Designing a minibinder for a CRM domain protein

The target is a CRM domain-containing protein from Pseudomonadota, and the chain used here may be a single domain of it. Its binding site combines a helical surface with neighbouring loops.

Target sequence: MLDAKHRQALRGQAHALKPVVIIGAHGITDGVLAELEVAIHAHELVKVRLPQVSHDERDAMIKTLSTASHADVVGHIGRVLILYRPRPAAAPKR

Starting binder, 66 residues long: SRAALEARAAQLRTNLRIARRKLRENQENFRAGIDVPQAAQWIRDYKRFIRETEAELRDVERRLAQ

Here is the predicted structure of the unmutated complex.
């Protein structure tokens, strides 16, 4: 769970990032989900550009992307969604 | 099961294809002077991801070969 201070910090970090996944007219496909998984696993904090759709459709897309990626929604600015999924904190010691 | 291992191997190969493409894109950006700090960070991220994923794929393939 993100508290308000952490969420604000993540929004600041995301400001300079470019979207790593751009969702086009075909919507959320298996290919889009695979690209999102690779990106969020690799980077933890990512931006996704959504297509121009109604507010209801956008909200549904945000829920779908957040659920599928198991990521926290940091926020969105217009059509740009910010997702966060940190890597597991500890690595086993040898 | 064998079917689960085969499905996992297919997923790992798909993930590697995606990550290798992204790595090349960021390496090209870095050489071109485009978005250099982000490109450098993402090159490190994708290289780590590829190493981890290749290791898992080798393990899965070894288990399938038994």
């Amino acid at each position: 769970m993100l508290d308000a201070k952490h969420r604000q910090a993540l929004r600041g970090q995301a400001h300079a990032l470019k979207p790593v996944v751009i969702i086009g007219a075909h919507g959320i496909t298996d290919g889009v989900l695979a690209e999102l998984e690779v990106a969020i696993h690799a980077h933890e904090l990512v931006k996704v550009r959504l297509p121009q759709v109604s507010h209801d459709e956008r909200d549904a897309m945000i829920k779908t992307l957040s659920t599928a990626s198991h990521a926290d929604v940091v926020g969105h600015i217009g059509r740009v969604l910010i997702l966060y999924r940190p890597r597991p904190a500890a690595a086993p010691k040898r | 099961s064998r079917a689960a291992l085969e499905a996992r191997a297919a997923q790992l190969r798909t993930n590697l294809r995606i990550a290798r493409r992204k790595l090349r894109e960021n390496q090209e950006n870095f050489r071109a002077g485009i978005d250099v700090p982000q490109a450098a960070q993402w090159i490190r991220d994708y290289k780590r991801f590829i190493r981890e994923t290749e290791a898992e794929l080798r393990d899965v393939e070894r288990r399938l070969a038994q």

On the target, the helical part of the site runs from A34 to H43, while loops supply A16, L17, K18, V20 and R87. The binder faces it with two helices and the loop between them. Each variant is made from the current lead, initially the starting design, and compared with it. All structures and effects on binding described here come from computation rather than experiment.

1. What happens when Y46F removes a hydroxyl from the binder's second helix? The variant ranks far lower. Y46 rests against the target's A42 and H43 and hydrogen bonds to H43. Phenylalanine keeps both neighbours and adds the target's V38, but it cannot form the bond. Extra nonpolar contact seems a poor substitute for the hydroxyl.

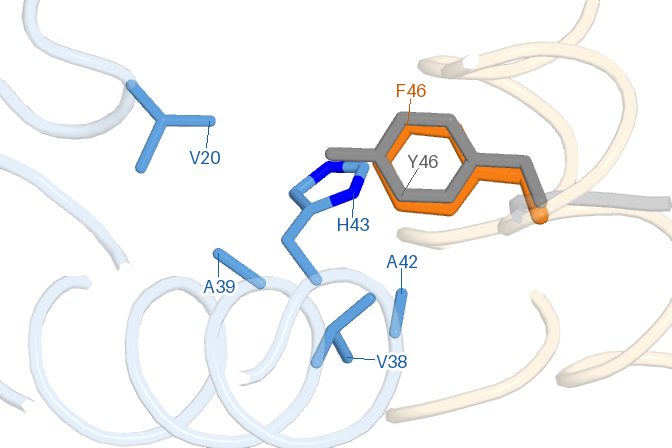
Y46F, with the old side chain in gray, the new one in orange, and target residues V20, V38, A39, A42 and H43 in blue. These views use one predicted model apiece and draw its polar contacts as dashes; the description keeps to bonds found in a majority of the models.

2. How does a smaller, polar ring fare at the same position, in Y46H? This mutation is predicted to diminish binding greatly. Histidine can form hydrogen bonds, but its shorter reach may keep it from meeting the target's H43 as tyrosine does. That remains a guess, since the variant has no reliably modelled bound position.

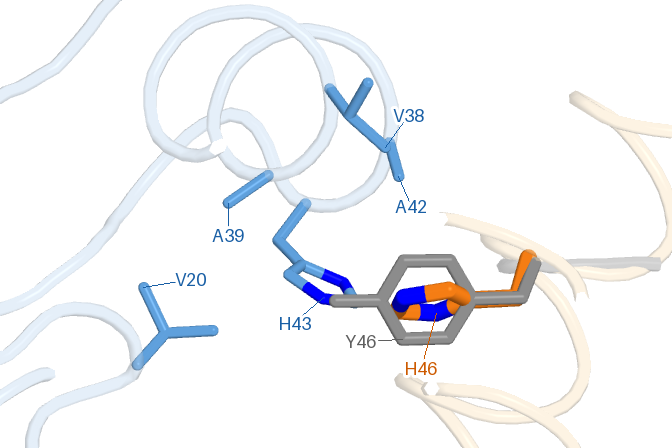
Y46H, laid onto the earlier design's pose, with target residues V20, V38, A39, A42 and H43.

3. What about the residue next door, with D45G? It ranks far below the current lead. The binder's D45 lies against the target's A42 and H43 and hydrogen bonds to H43, whereas glycine only grazes them. A salt bridge from the binder's K22 to the target's E35 also disappears. The lost contacts probably matter, and glycine's flexibility may loosen the helix as well.

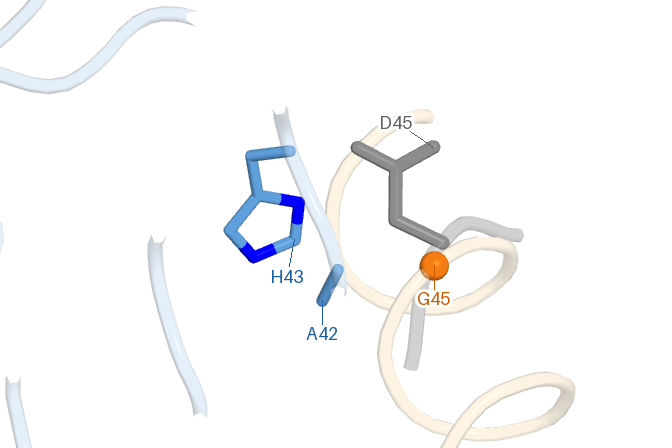
D45G beside the target's A42 and H43.

4. Does it matter if D35E lengthens an acidic side chain in the binder's loop? Predicted binding is essentially unchanged. Aspartate touches the target's K18 and forms a salt bridge with it, while glutamate keeps the contact without the bridge. This suggests that the charge pair contributes little, as is common when water competes for both partners. The current lead keeps D35.

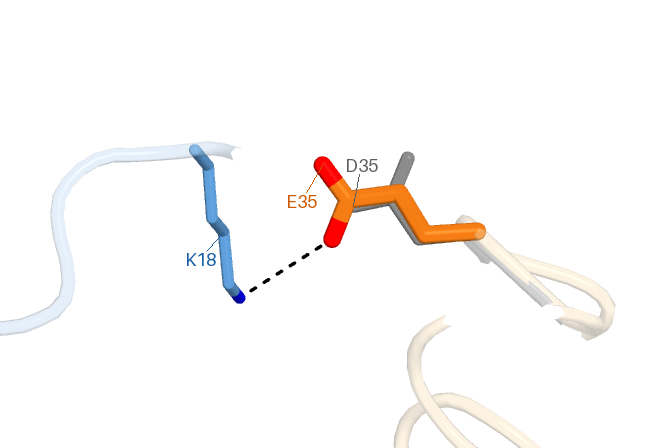
The binder's D35E with the target's K18.

5. What does a larger aromatic group do on the second helix, in F49W? It is predicted to diminish binding sharply. F49 sits against the target's V38 and H41. No dependable arrangement emerges for the tryptophan variant, so its contacts are unknown, though the double ring may be too bulky for that space.

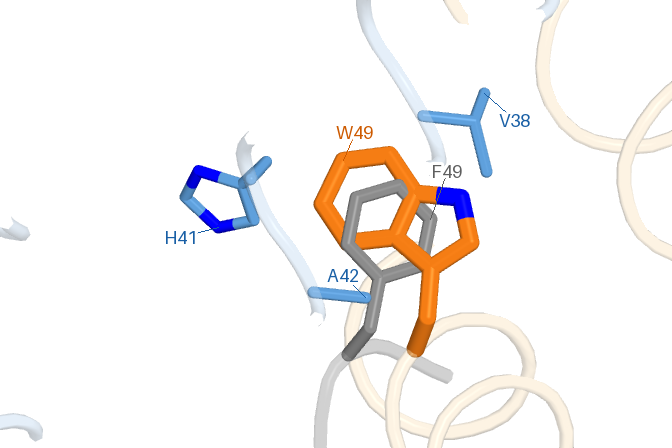
F49W with target residues V38, H41 and A42.

6. Suppose W42N exchanges a large ring on the second helix for a small amide: how does it rank? Lower than the current lead. Tryptophan spans the target's V20 and H43, linking the loop and helical parts of the site, while asparagine reaches only H43. The binder's K22 also loses its salt bridge to the target's E35. A broad nonpolar surface appears useful for covering V20.

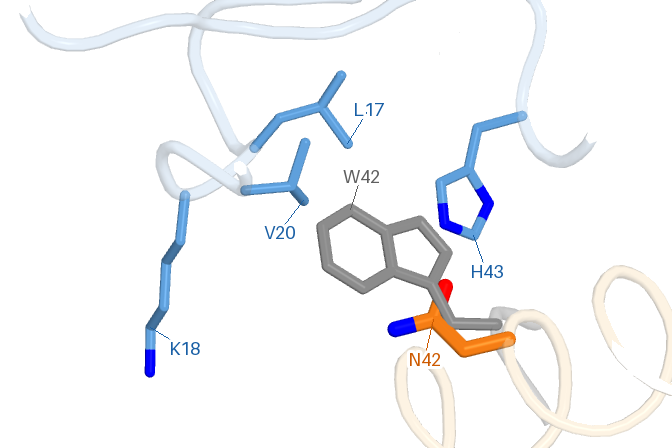
W42N among the target's L17, K18, V20 and H43.

7. On the binder's first helix, what follows from I18A? A large drop in rank. I18 nestles against the target's A34, E35 and V38, about one turn of helix. The alanine variant cannot be placed on the target with confidence, and a plausible reading is that a lone methyl group leaves too much of that patch uncovered.

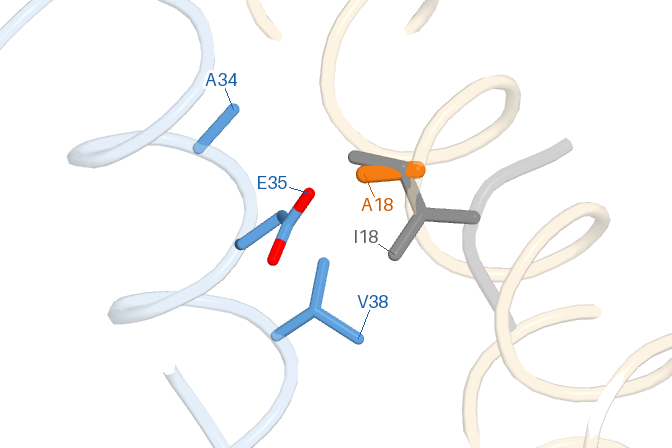
I18A facing the target's A34, E35 and V38.

8. And if I18G removes that side chain altogether? This variant also ranks far lower, and its placement is again uncertain. Glycine offers nothing to replace isoleucine's contacts with the target's A34, E35 and V38. Because helix-friendly alanine suffers too, missing bulk is a likelier shared cause than backbone flexibility.

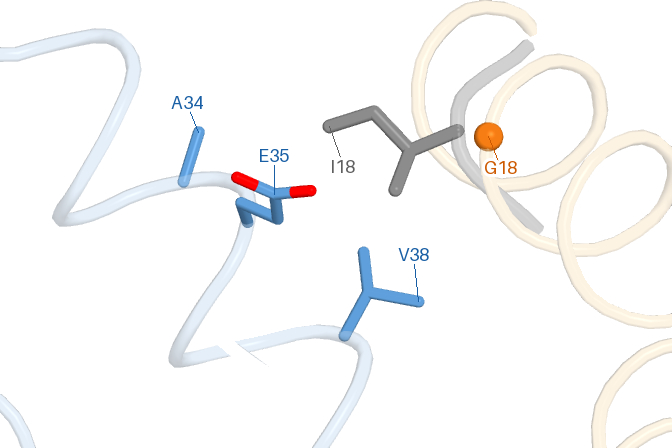
I18G with target residues A34, E35 and V38.

9. Back on the second helix, how is a negative charge received, in Y46E? The mutation is predicted to diminish binding, though less severely than Y46F or Y46H. Glutamate still touches the target's H43 but gives up both the hydrogen bond to it and the contact with A42. Those losses could account for the decline, but they do not explain why it is milder.

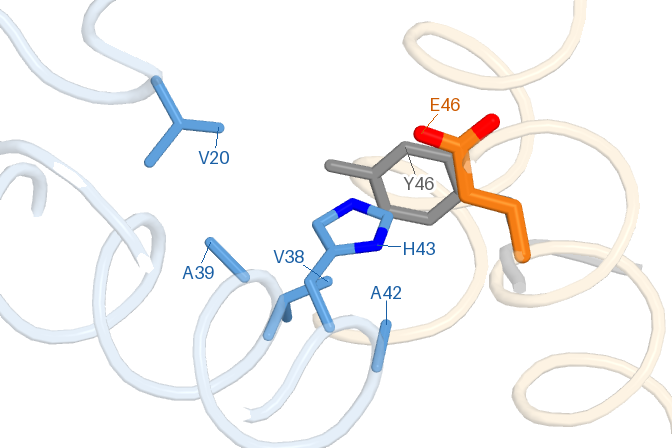
Y46E near the target's V20, V38, A39, A42 and H43.

10. What comes of R21M, which removes a positive charge from the first helix? The variant ranks lower. The binder's R21 forms a salt bridge with the target's E35, while methionine, long but neutral, finds no lasting partner on the target. Length alone apparently cannot stand in for a charge opposite this acidic residue.

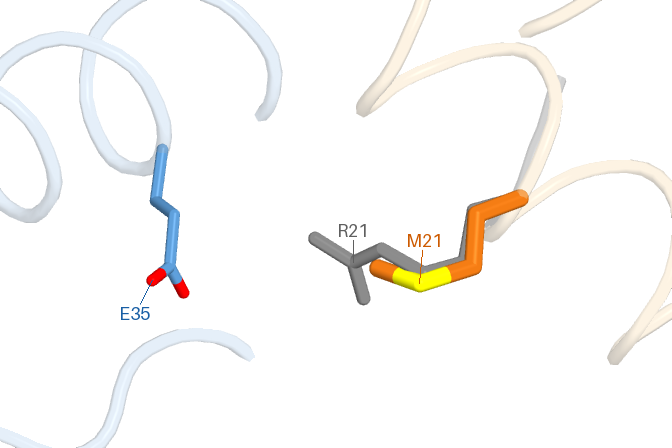
R21M and the target's E35.

11. How does Y46S compare, with a hydroxyl but no ring? It ranks far lower. Serine holds its hydroxyl close to the binder's backbone and scarcely brushes the target's H43, losing tyrosine's packing and hydrogen bond. Taken together, the mutations at this position suggest that tyrosine suits it by combining a broad ring with a polar tip at a suitable distance.

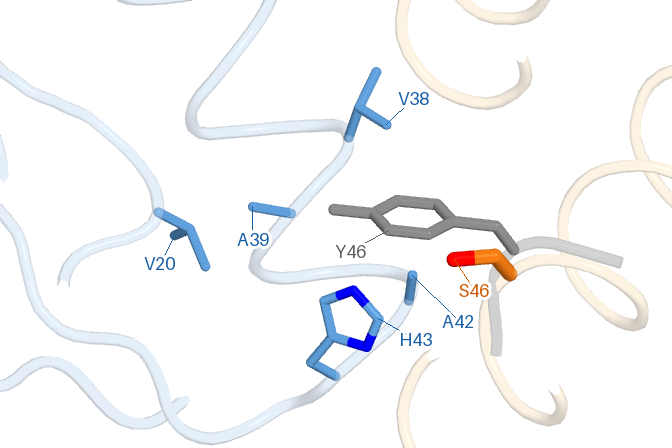
Y46S with the target's V20, V38, A39, A42 and H43.

12. What if I18L rearranges a side chain without changing its size? Binding is predicted to diminish, though by less than with alanine or glycine. Leucine meets the same target residues as isoleucine, A34, E35 and V38, so the contacts do not explain the drop. The position of the branch may affect how closely the surfaces fit.

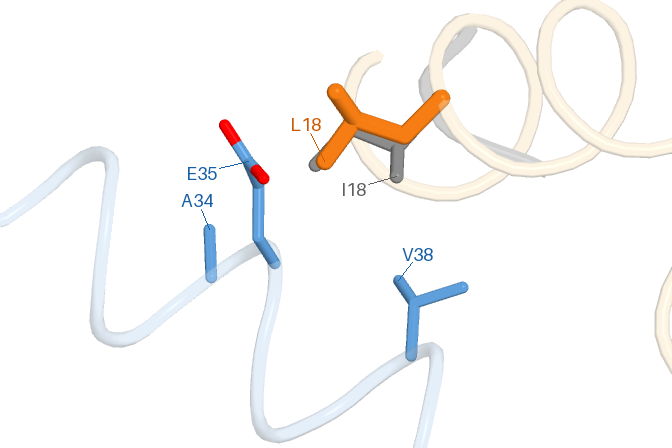
I18L against target residues A34, E35 and V38.

13. Where does F49M land, with a flexible chain replacing a ring? About level with the current lead. Methionine preserves the contacts with the target's V38 and H41 and adds A42, while the binder's K22 loses its hydrogen bond to the backbone of the target's V20. Considering F49W as well, this position seems to need moderate nonpolar bulk more than aromaticity. F49 stays.

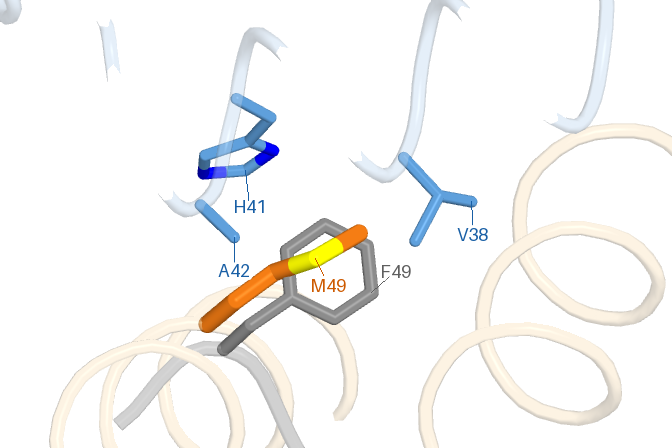
F49M beside the target's V38, H41 and A42.

14. What is the effect of A19K, which puts a long, charged side chain on the first helix? It is predicted to diminish binding greatly. The binder's A19 makes only glancing contact with the target's V38, and the lysine variant yields no trustworthy bound structure. Lysine may crowd the interface or bring a charge too near that nonpolar residue.

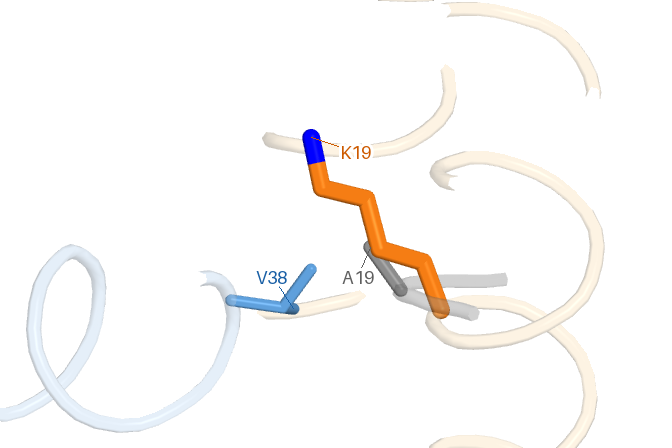
A19K with the target's V38.

15. And the opposite change in size, A19G? This variant ranks higher and becomes the current lead. Glycine, like alanine, hardly touches the target's V38. Meanwhile the binder's K22 loses both its hydrogen bond to the target's V20 backbone and its salt bridge to E35, so the contacts do not explain the gain. Perhaps removing the methyl group lets the helices settle together differently.

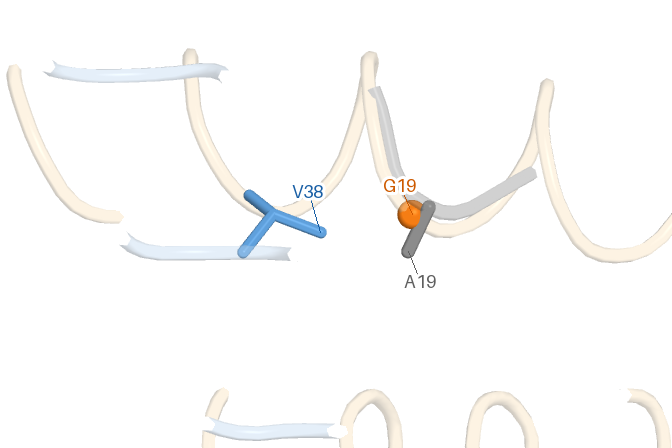
A19G near the target's V38.

16. With G19 carried forward, what does R48K do by swapping one positive residue for another on the second helix? It ranks lower. Arginine lies against the target's R87 despite their like charges, whereas lysine keeps the nearby charge and loses the packing. Flat arginine groups can stack, which may offset some repulsion. The salt bridge from the binder's K22 to the target's E35 returns without rescuing the variant, so R48 stays.

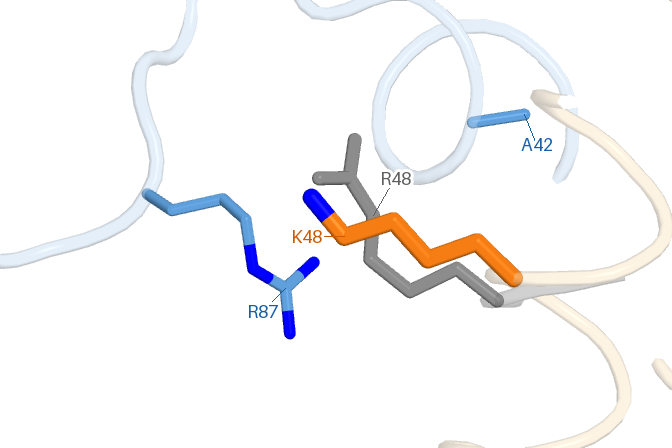
R48K with target residues A42 and R87.

17. What happens when N15Y replaces a small amide on the first helix with an aromatic ring? The mutation is predicted to boost binding, and it joins A19G in the current lead. Asparagine contacts only the target's V38, while tyrosine extends across A34, E37 and V38. Covering more of the target helix is the likely source of the gain.

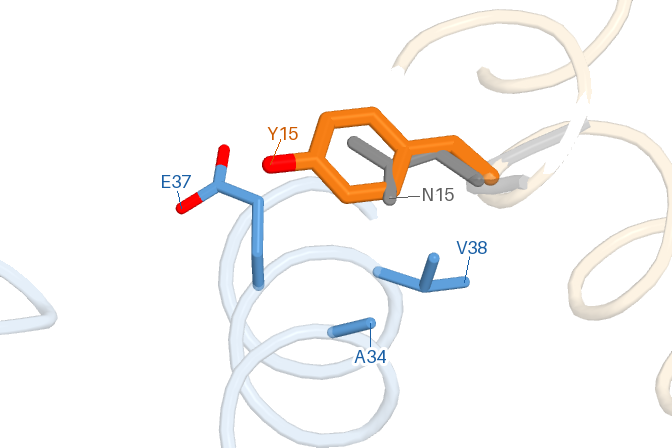
N15Y alongside the target's A34, E37 and V38.

The best design overall carries A19G and N15Y, ranks higher than the starting design, and has a confidently predicted interface.

Final sequence: SRAALEARAAQLRTYLRIGRRKLRENQENFRAGIDVPQAAQWIRDYKRFIRETEAELRDVERRLAQ

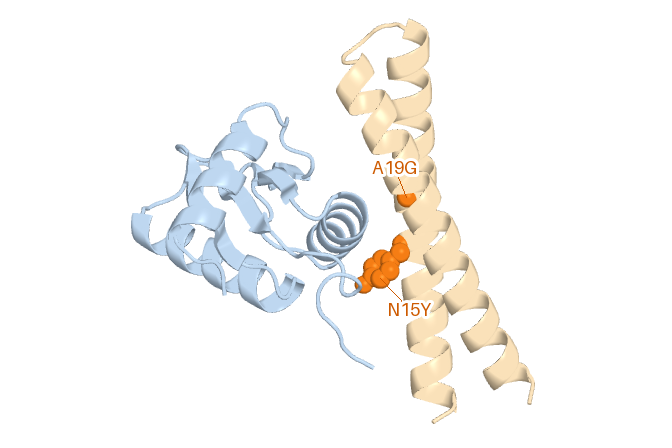
The whole final complex, with the target in pale blue, the binder in pale orange, and the side chains changed by N15Y and A19G as orange spheres.

So what does this target want from a binder? The predictions favor close coverage of the target helix around A34 and V38. On the binder's first helix, that means tyrosine at 15 and isoleucine at 18, with very little bulk at 19, where glycine is preferred. The binder's R21 supplies a positive charge opposite the target's E35.

On the binder's second helix, the predictions favor W42 spanning the target's V20 and H43, with the binder's D45 and Y46 each hydrogen bonding to that histidine. Binder position 49 takes a medium-sized nonpolar residue, phenylalanine or methionine, against the target's V38 and H41. Arginine is preferred over lysine at 48, beside the target's R87. The binder's E52 forms a salt bridge with that same R87, though its contribution is untested.

The predictions argue against replacing the binder's Y46, shrinking or reshaping I18, cutting back W42 or D45, neutralizing R21, and placing lysine at 19 or tryptophan at 49. They are more forgiving at binder position 35, where either acidic residue serves, and the polar contacts of the binder's K22 appear dispensable. Elsewhere, even conservative swaps can lower predicted binding, so a side chain's shape and reach deserve as much attention as its chemical class.